# A minibinder against a FAS1-like dehydratase domain

The surface covered by this 86-residue minibinder joined an exposed β-strand, a patch of helices and loops, and a cluster of charged side chains. It belonged to a FAS1-like dehydratase domain-containing protein from an unclassified Haematobacter. Every structure and binding outcome described here was computed, and none was measured.

Target sequence: MSVRLDRLLAHDFGRLERSYDARDTILYALGCGAGAGELPLVCERGLVALPSMATVLCNVSDWLCDPAGLLDGTRALHGSERIELDGPLPASGRVTAAPRIAEVHDKGEGRGAIVVVERDILDAATGARLARVTNRVFFRGDGGIGGTGHPAPVP

Starting binder: GEVIEVVIPERLRDRLTAEVRARGVEFDVRDAIGDDGAPRVHFTLYPPADFPRRSPRLRALAELARRNPELFASVFLYLVLPGLFQ

The two are predicted to dock like this:
Amino acid sequence: MSVRLDRLLAHDFGRLERSYDARDTILYALGCGAGAGELPLVCERGLVALPSMATVLCNVSDWLCDPAGLLDGTRALHGSERIELDGPLPASGRVTAAPRIAEVHDKGEGRGAIVVVERDILDAATGARLARVTNRVFFRGDGGIGGTGHPAPVP
Amino acid sequence: GEVIEVVIPERLRDRLTAEVRARGVEFDVRDAIGDDGAPRVHFTLYPPADFPRRSPRLRALAELARRNPELFASVFLYLVLPGLFQ
């Protein structure tokens, strides 16, 4: 059993929390390129949050870039991002997440590993899930640590 | 290439299909089941190779997002999702 895999799976991201107001929501939309032609995205009256804001709420990007001796972030390649949207994001509020390493797919020594990090974005006031965000990242330097998934393919 | 996946309630299938088609984004779609057993729709989106050039005002953000995965998805998804929950 790999000590590195055990340490990786035991990593505690903690409970992340983000408060945001209408101004934050508008600034996000402006940063994505929204403008006067999209008044619901940039006007406090009738403000609608961009659904893509789920990708930045309580994110783990800092950890993915520097996983503190658990993985070599300097050899990471972004694989994919998945967003499950359960409904609209509130235009203001407070959210929490407890990210976790959901899967590790070991490609073998010298062949890298795929690490899947999942987080549920919860409305802090109601506990309702607003979204689920999943990041799949290929760590080229971390093959041979073991995996959580299916057995290796037969040669 | 990078792949962006969007999973939504079944009731939004036609809305997102229309948005993705209107923007010329290549996609696959399949049925899915949510954690609660409710029907979901799984879209797999394939960002175009010329994405930074197709959106000049977003080019700087797209370039920065290339090095930071959640920013890339945010910028790309702005093009396809802004009206999803109107």
């Amino acid at each position: 059993m790999s000590v590195r895999l055990d340490r990786l799976l035991a990593h505690d991201f903690g409970r992340l929390e983000r408060s945001y107001d209408a101004r934050d929501t508008i600034l996000y939309a402006l940063g994505c390129g929204a403008g006067a032609g999209e008044l619901p995205l940039v006007c406090e009256r009738g403000l609608v949050a961009l659904p893509s804001m789920a990708t930045v709420l309580c994110n783990v990007s800092d950890w993915l870039c520097d996983p503190a001796g658990l993985l070599d972030g300097t050899r990471a390649l972004h694989g994919s991002e998945r967003i499950e949207l359960d409904g609209p994001l509130p235009a203001s509020g407070r959210v929490t997440a407890a990210p976790r390493i959901a899967e590790v797919h070991d490609k073998g020594e010298g062949r890298g590993a795929i690490v899947v990090v999942e987080r549920d974005i919860l409305d802090a006031a109601t506990g309702a899930r607003l979204a689920r965000v999943t990041n799949r990242v290929f760590f080229r330097g971390d093959g041979g640590i073991g995996g959580t998934g299916h057995p290796a393919p037969v040669p | 290439g990078e792949v962006i996946e969007v999973v939504i309630p079944e009731r939004l299938r036609d809305r997102l299909t229309a948005e993705v088609r209107a923007r010329g984004v290549e996609f696959d779609v399949r049925d899915a089941i949510g954690d609660d057993g409710a029907p979901r729709v799984h879209f797999t989106l394939y960002p175009p190779a010329d994405f930074p050039r197709r959106s000049p005002r977003l080019r700087a953000l797209a370039e920065l997002a290339r090095r930071n995965p959640e920013l890339f998805a945010s910028v790309f998804l702005y093009l396809v999702l802004p009206g999803l929950f109107q």

The binder's first strand paired with the target's backbone from Glu81 to Leu85, while its third helix lay against target Tyr28, Cys32, Ser52 and Thr55. Binder Asp35 and Arg40 formed salt bridges, and binder Phe85 rested on target Pro51, Leu85, Gly87 and Pro88. Each trial mutated the best design so far, initially this one.

## Trial 1: S55A and E70T

S55A and E70T in the binder were expected to lower affinity sharply, and no reliable complex was predicted. Binder Ser55, in a loop, had made no lasting contact, whereas Glu70 in the third helix had hydrogen-bonded to target Ser61. Threonine is shorter and less suited to helices, but either mutation could have been responsible.

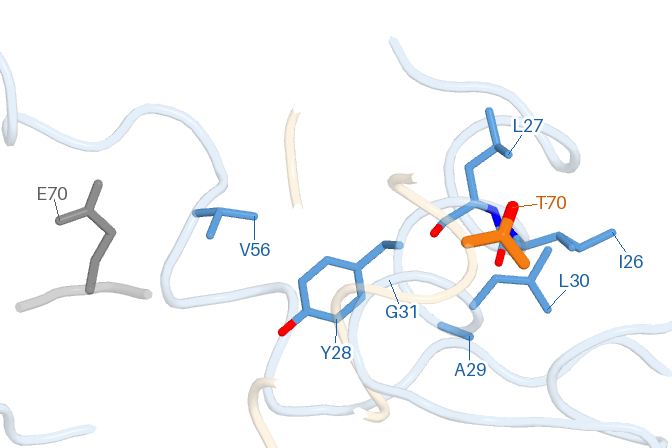
E70T overlaid on the earlier pose near target Tyr28 and Val56, with the old side chain gray, the new one orange and target residues blue. Each close-up shows one of several predicted models, with close polar atoms joined by dashes; the discussion ignores those that don't recur across predictions.

## Trial 2: I4E and R57E

With I4E and R57E, predicted affinity was severely compromised, and the binder's placement became uncertain. Its strand residue Ile4 had only grazed target Glu81, and its loop residue Arg57 had rested on target Gly33, near Glu38. Both mutations put negative charge near target glutamates, so repulsion was plausible.

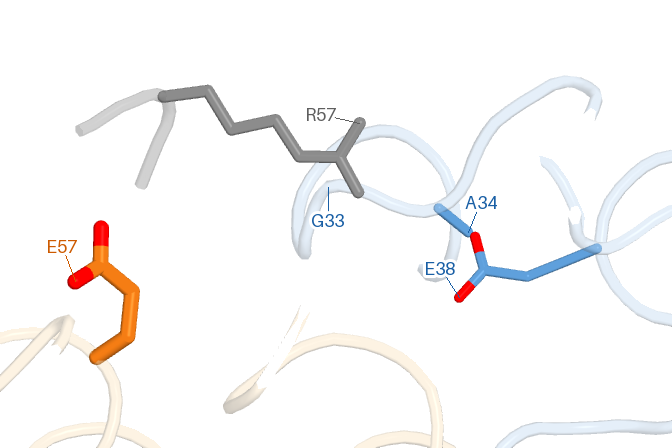
R57E overlaid on the earlier pose, with target Gly33, Ala34 and Glu38.

## Trial 3: G34A, L84T and F85I

In predicted binding, G34A, L84T and F85I were a large step backward, leaving no dependable pose. Binder Gly34 and Leu84 had been marginal to the interface, but Phe85 had covered target Pro51, Leu85, Gly87 and Pro88. Flat aromatic rings pack well against proline and glycine, and branched isoleucine may have been a poor substitute.

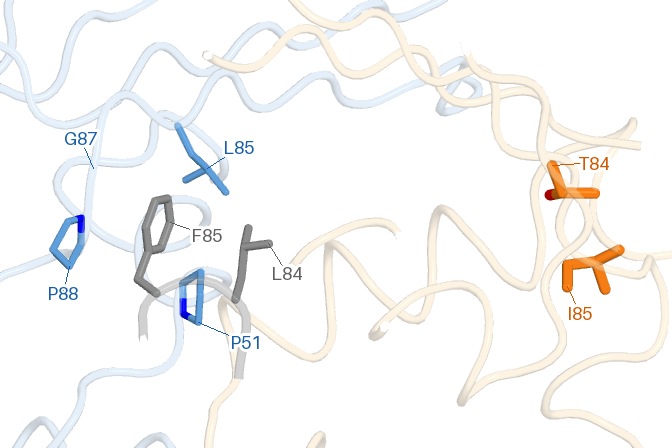
F85I and L84T overlaid on the earlier pose, with target Pro51, Leu85, Gly87 and Pro88.

## Trial 4: E5A, R57K and S74H

E5A, R57K and S74H were expected to weaken binding greatly, and no convincing complex emerged. Binder Glu5 had paired with the target strand and lain against Arg82, Arg57 had touched target Gly33, and Ser74 had hydrogen-bonded to target Tyr28 and Thr55. Alanine can keep backbone bonds but offers less packing and no charge. The individual effects could not be separated.

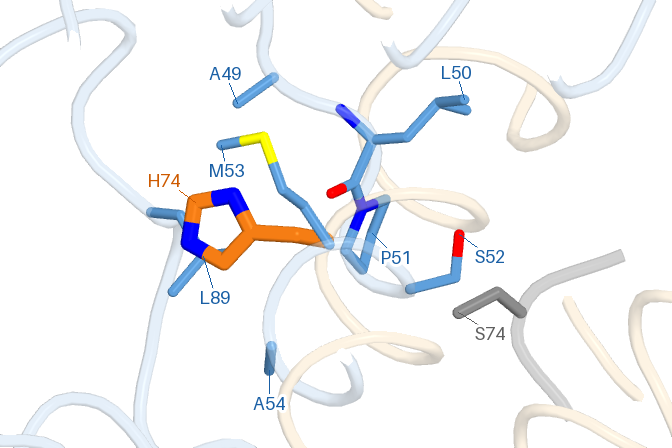
S74H overlaid on the earlier pose, near target Leu50, Pro51 and Ser52.

## Trial 5: V3T and P82S

Under V3T and P82S, computed affinity fell steeply, and the binder found no reliable placement. Its Val3 had bonded to target Glu81 through the backbone, as threonine also could, and Pro82 had only brushed target Leu41, Leu50 and Pro51. These contacts did not explain the loss, though removing proline may have loosened the binder's final loop.

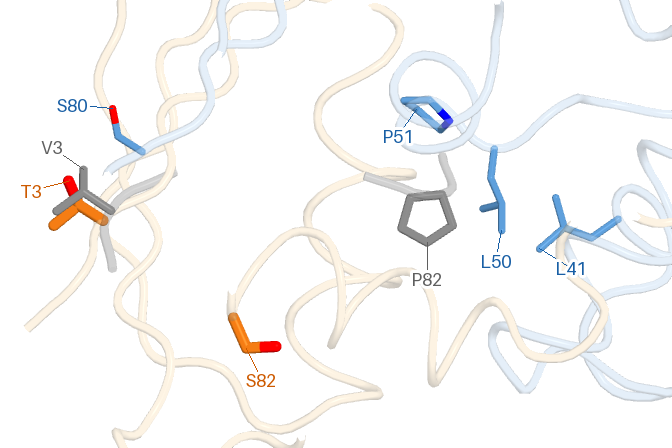
V3T and P82S, with target Leu41, Leu50, Pro51 and Ser80.

## Trial 6: E2F, H42D and A73L

For predicted binding, E2F, H42D and A73L were an improvement over the best design so far. Binder Phe2 lay against target His78, Gly79 and Ser80, where glutamate had made little contact. In the third helix, Leu73 kept alanine's contact with target Glu81 and also reached Thr55. Binder residue 42 remained at the fringe of target Arg82.

Added nonpolar packing may have outweighed losses elsewhere, including the hydrogen bond from binder Ser74 to target Thr55. All three mutations were carried forward.

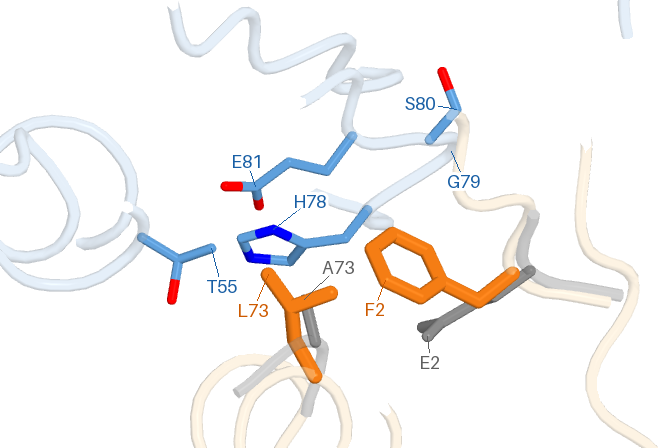
E2F and A73L, with target Thr55, His78, Gly79, Ser80 and Glu81.

## Trial 7: S74H and L81I

S74H and L81I were expected to raise affinity, and both were kept. Like serine, binder His74 hydrogen-bonded to and leaned on target Tyr28, while Ile81, like leucine, only skimmed target Pro51 and Leu85. Histidine's ring may have fitted the tyrosine better, though the similar contacts left the gain unexplained. Its acceptance here suggested that trial 4 had suffered from its other mutations or its different background.

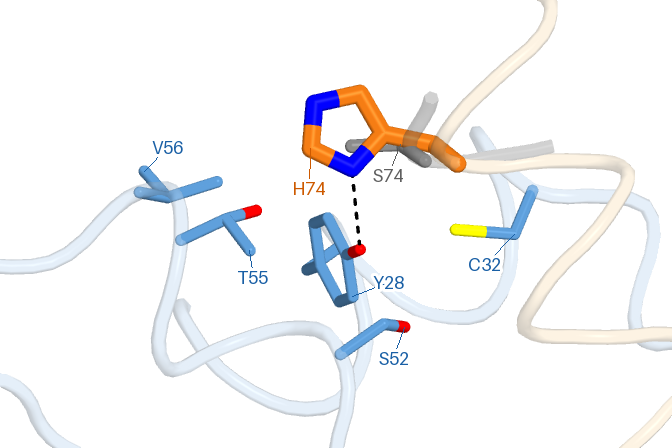
S74H, with target Tyr28, Cys32, Ser52, Thr55 and Val56.

## Trial 8: F2N and L73M

With F2N and L73M, predicted affinity improved, and this became the best design so far. Binder Asn2 gave up phenylalanine's packing on target His78 to Ser80, so that packing appeared dispensable. Met73 touched both target Thr55 and Glu81, whereas leucine had by then held only Glu81. Binder Val75 also gained contact with target Cys32, and Tyr78 with target Leu41. Flexible methionine may have helped the helix settle.

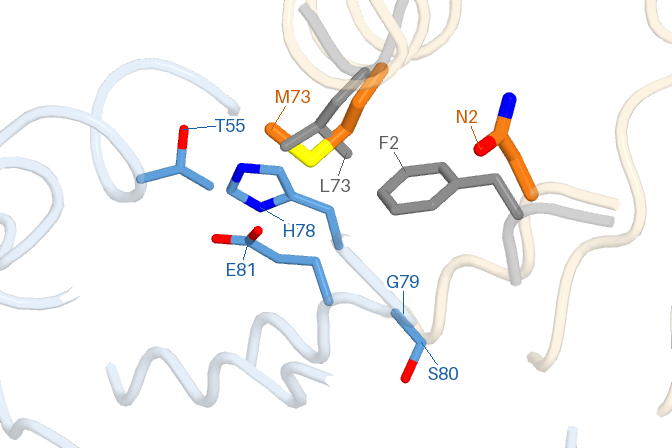
L73M and F2N, with target Thr55, His78, Gly79, Ser80 and Glu81.

## Trial 9: P9V and D35N

In modelled binding, P9V and D35N were a major setback, with no trustworthy pose. Binder Pro9 had made only glancing contact, but Asp35, in a loop, had formed salt bridges with target Arg129 and Arg132, despite the like charge of nearby Asp120. Asparagine keeps the size and removes the charge, suggesting that the attraction mattered, although losing proline could also have altered the backbone.

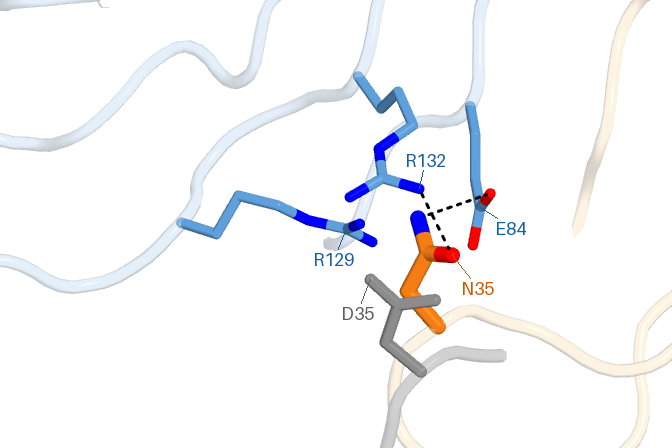
D35N, with target Glu84, Arg129 and Arg132.

## Trial 10: V3I, D35G and F85D

V3I, D35G and F85D were expected to reduce affinity greatly, and the binder shifted position. Its Ile3 gained backbone bonds to target Gly79 and Glu81. Gly35, however, exchanged the salt bridges for a backbone hydrogen bond to target Glu84, and Asp85 lost phenylalanine's hold on target Leu85 to Pro88. The added backbone bonds apparently could not compensate.

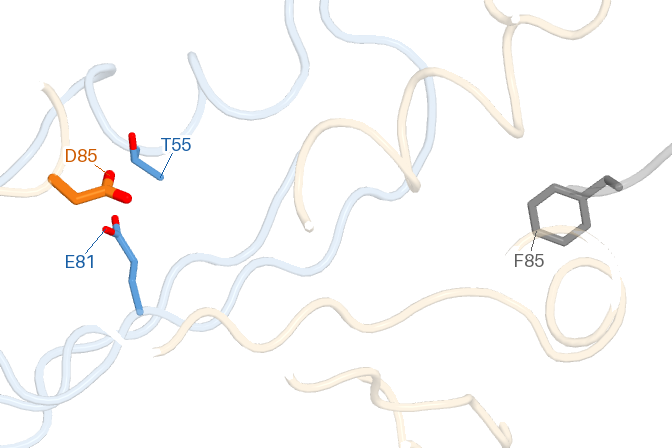
F85D, with the old binder overlaid on the new pose and target Thr55 and Glu81 drawn.

## Trial 11: V3T and H74S

Predicted affinity for V3T with H74S was compromised. Binder Thr3 gained a backbone bond to target Glu81, and Ser74 kept histidine's interactions with target Tyr28, while binder Tyr78 lost touch with target Leu41. Together with trial 7, this was consistent with a preference for histidine, but V3T could also have caused the decline.

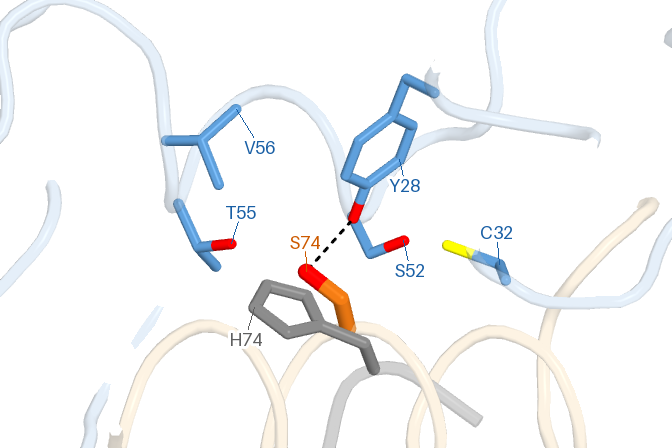
H74S, with target Tyr28, Cys32, Ser52, Thr55 and Val56.

## Trial 12: E5Q and V75D

For computed binding, E5Q and V75D were a long step back from the best design so far. Binder Gln5 kept the strand pairing but traded a salt bridge with target Arg82 for a hydrogen bond to Arg136. In the third helix, Asp75 largely lost valine's packing on target Cys32. Placing a carboxylate beside this nonpolar surface was probably costly.

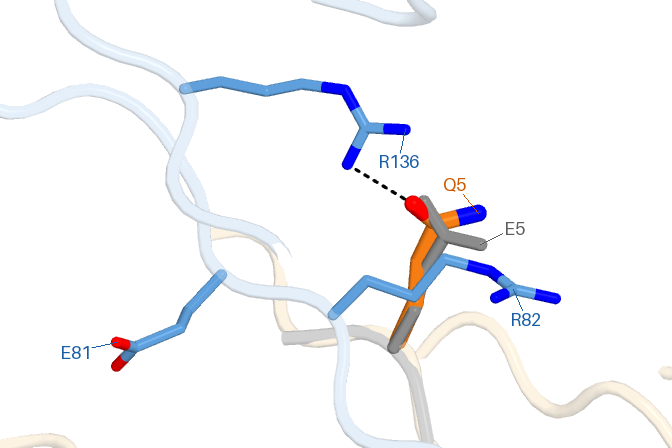
E5Q, with target Glu81, Arg82 and Arg136.

## Trial 13: R40Y and V75Y

R40Y and V75Y were expected to lower affinity drastically, and no reliable complex was obtained. Arg40, on the binder's third strand, had formed salt bridges with target Glu84 and Asp86, which neutral tyrosine could not replace. Tyrosine may also have been too bulky where binder Val75 had met target Cys32.

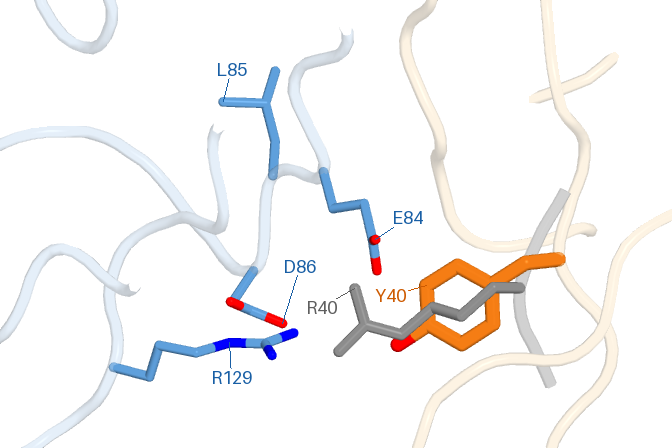
R40Y, with target Glu84, Leu85, Asp86 and Arg129.

## Trial 14: V3T and M73A

With V3T and M73A, modelled affinity declined. Binder Thr3 again bonded to the backbone of target Glu81, but Ala73 lost methionine's contact with target Thr55 and scarcely reached Glu81. This fitted the gains that had accompanied longer side chains at position 73, although V3T again clouded the comparison.

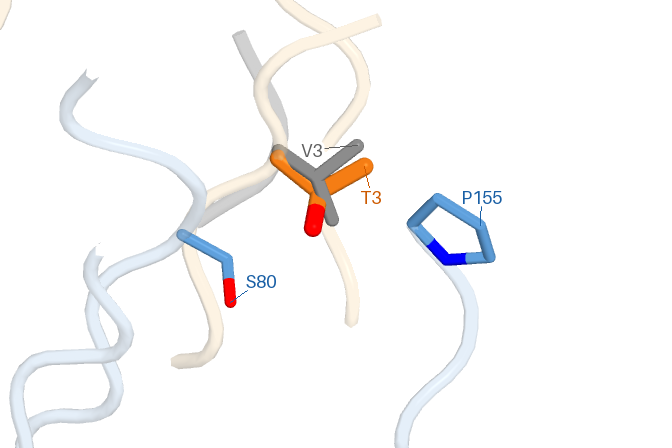
V3T, with target Ser80 and Pro155.

## Trial 15: V3T, I4L and R40A

In predicted binding, V3T, I4L and R40A fell far behind the best design so far, with no dependable pose. Binder Val3 and Ile4 had made only light contact, whereas alanine removed Arg40's charge beside target Glu84 and Asp86. As in trial 13, losing that attraction was a likely cause, though it was never tested alone.

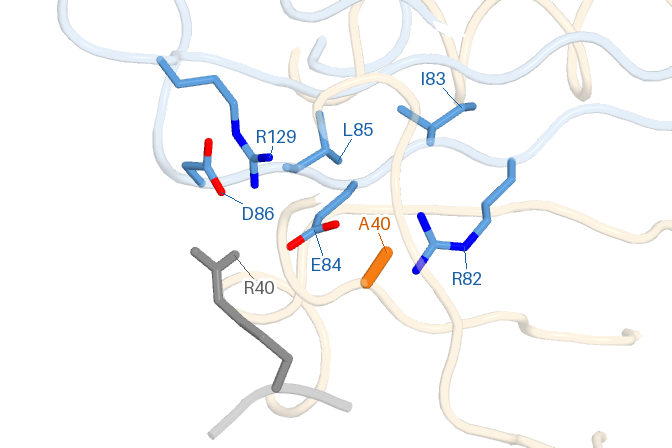
R40A overlaid on the earlier pose, with target Arg82, Glu84, Asp86 and Arg129.

## Trial 16: V3F, D42S and Y78I

V3F, D42S and Y78I were expected to weaken binding substantially. Binder Phe3 gained packing on target Ser80, and Ser42 lost a faint contact with target Arg82. In the third helix, Ile78 still touched target Cys32, Gly33, Ala34 and Leu50, but lacked tyrosine's reach to Leu41 and its hydrogen bond to Glu38. The site appeared to reward a long ring with a polar tip.

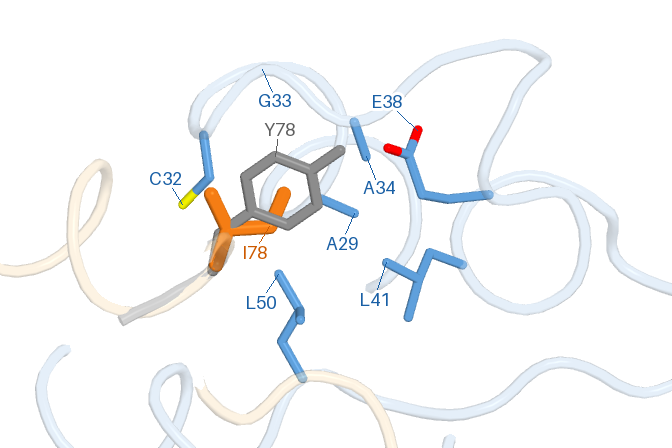
Y78I, with target Cys32, Gly33, Ala34, Glu38, Leu41 and Leu50.

## Trial 17: I8F and L77N

Under I8F and L77N, predicted affinity was badly compromised, and the binder's position became uncertain. Its Ile8 had lightly touched target Leu85, and Leu77 had rested on target Ser52. Phenylalanine may have crowded the strand, while polar asparagine may have weakened the helix and its packing.

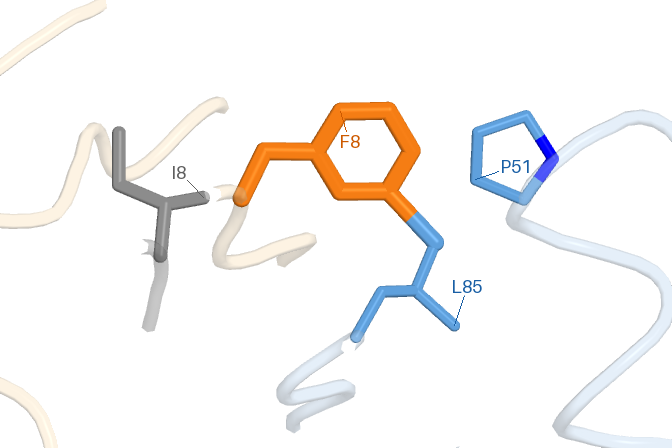
I8F, with target Pro51 and Leu85.

## Trial 18: E5D and E70R

In predicted binding, E5D and E70R were neither a clear gain nor a loss, and they were not kept. Binder Asp5 preserved the strand pairing and packing on target Arg82 but lost the salt bridge. Residue 70 remained marginal to target Ser61 despite its reversed charge. Unless the effects cancelled, neither glutamate was essential, which cast suspicion on V75D in trial 12.

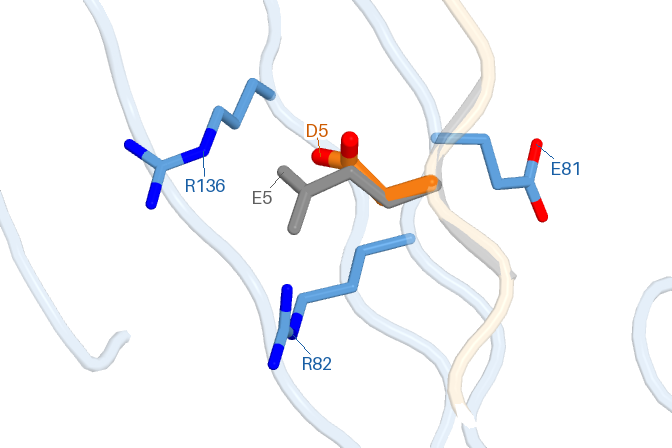
E5D, with target Glu81, Arg82 and Arg136.

## What the target wanted from a binder

The best design overall came from trial 8. It carried E2N, H42D, A73M, S74H and L81I, and was predicted to bind far better than the start, with a confidently modelled interface.

Final binder: GNVIEVVIPERLRDRLTAEVRARGVEFDVRDAIGDDGAPRVDFTLYPPADFPRRSPRLRALAELARRNPELFMHVFLYLVIPGLFQ

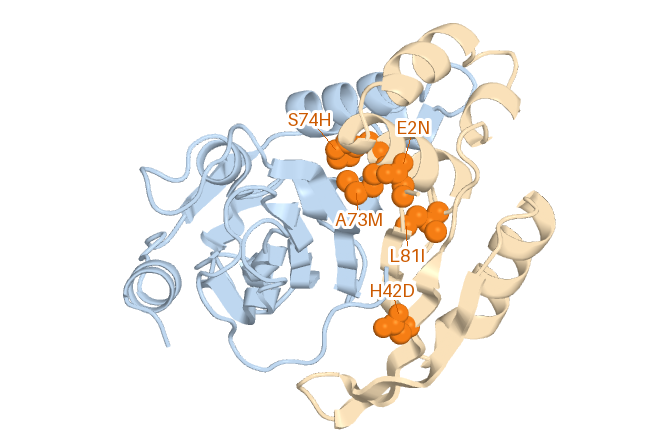
The final complex, with the target pale blue, the binder pale orange and the side chains that differ from the start as orange spheres.

Because mutations always came in groups, preferences at single positions remained inferences. The predictions favored a strand that paired with target Glu81, Ile83 and Leu85 through binder positions 5 and 7. Beside it, they favored complementary charges: binder Asp35 facing target Arg129 and Arg132, and binder Arg40 facing target Glu84 and Asp86. Binder Arg57 likewise ended up paired with target Glu38.

Along the binder's third helix, they favored a long nonpolar side chain at 73 against target Thr55, probably histidine at 74 against target Tyr28, compact valine at 75 against target Cys32, leucine at 77 against target Ser52, and tyrosine at 78 reaching target Glu38 and Leu41. An aromatic ring at binder position 85 suited the target loop around Pro88.

The predictions disfavored designs that neutralized binder position 35 or 40, replaced Arg57, removed the ring at 78 or 85, put charge or bulk at 75, or made 77 polar. Extra backbone bonds from binder position 3 never made up for the changes that accompanied them.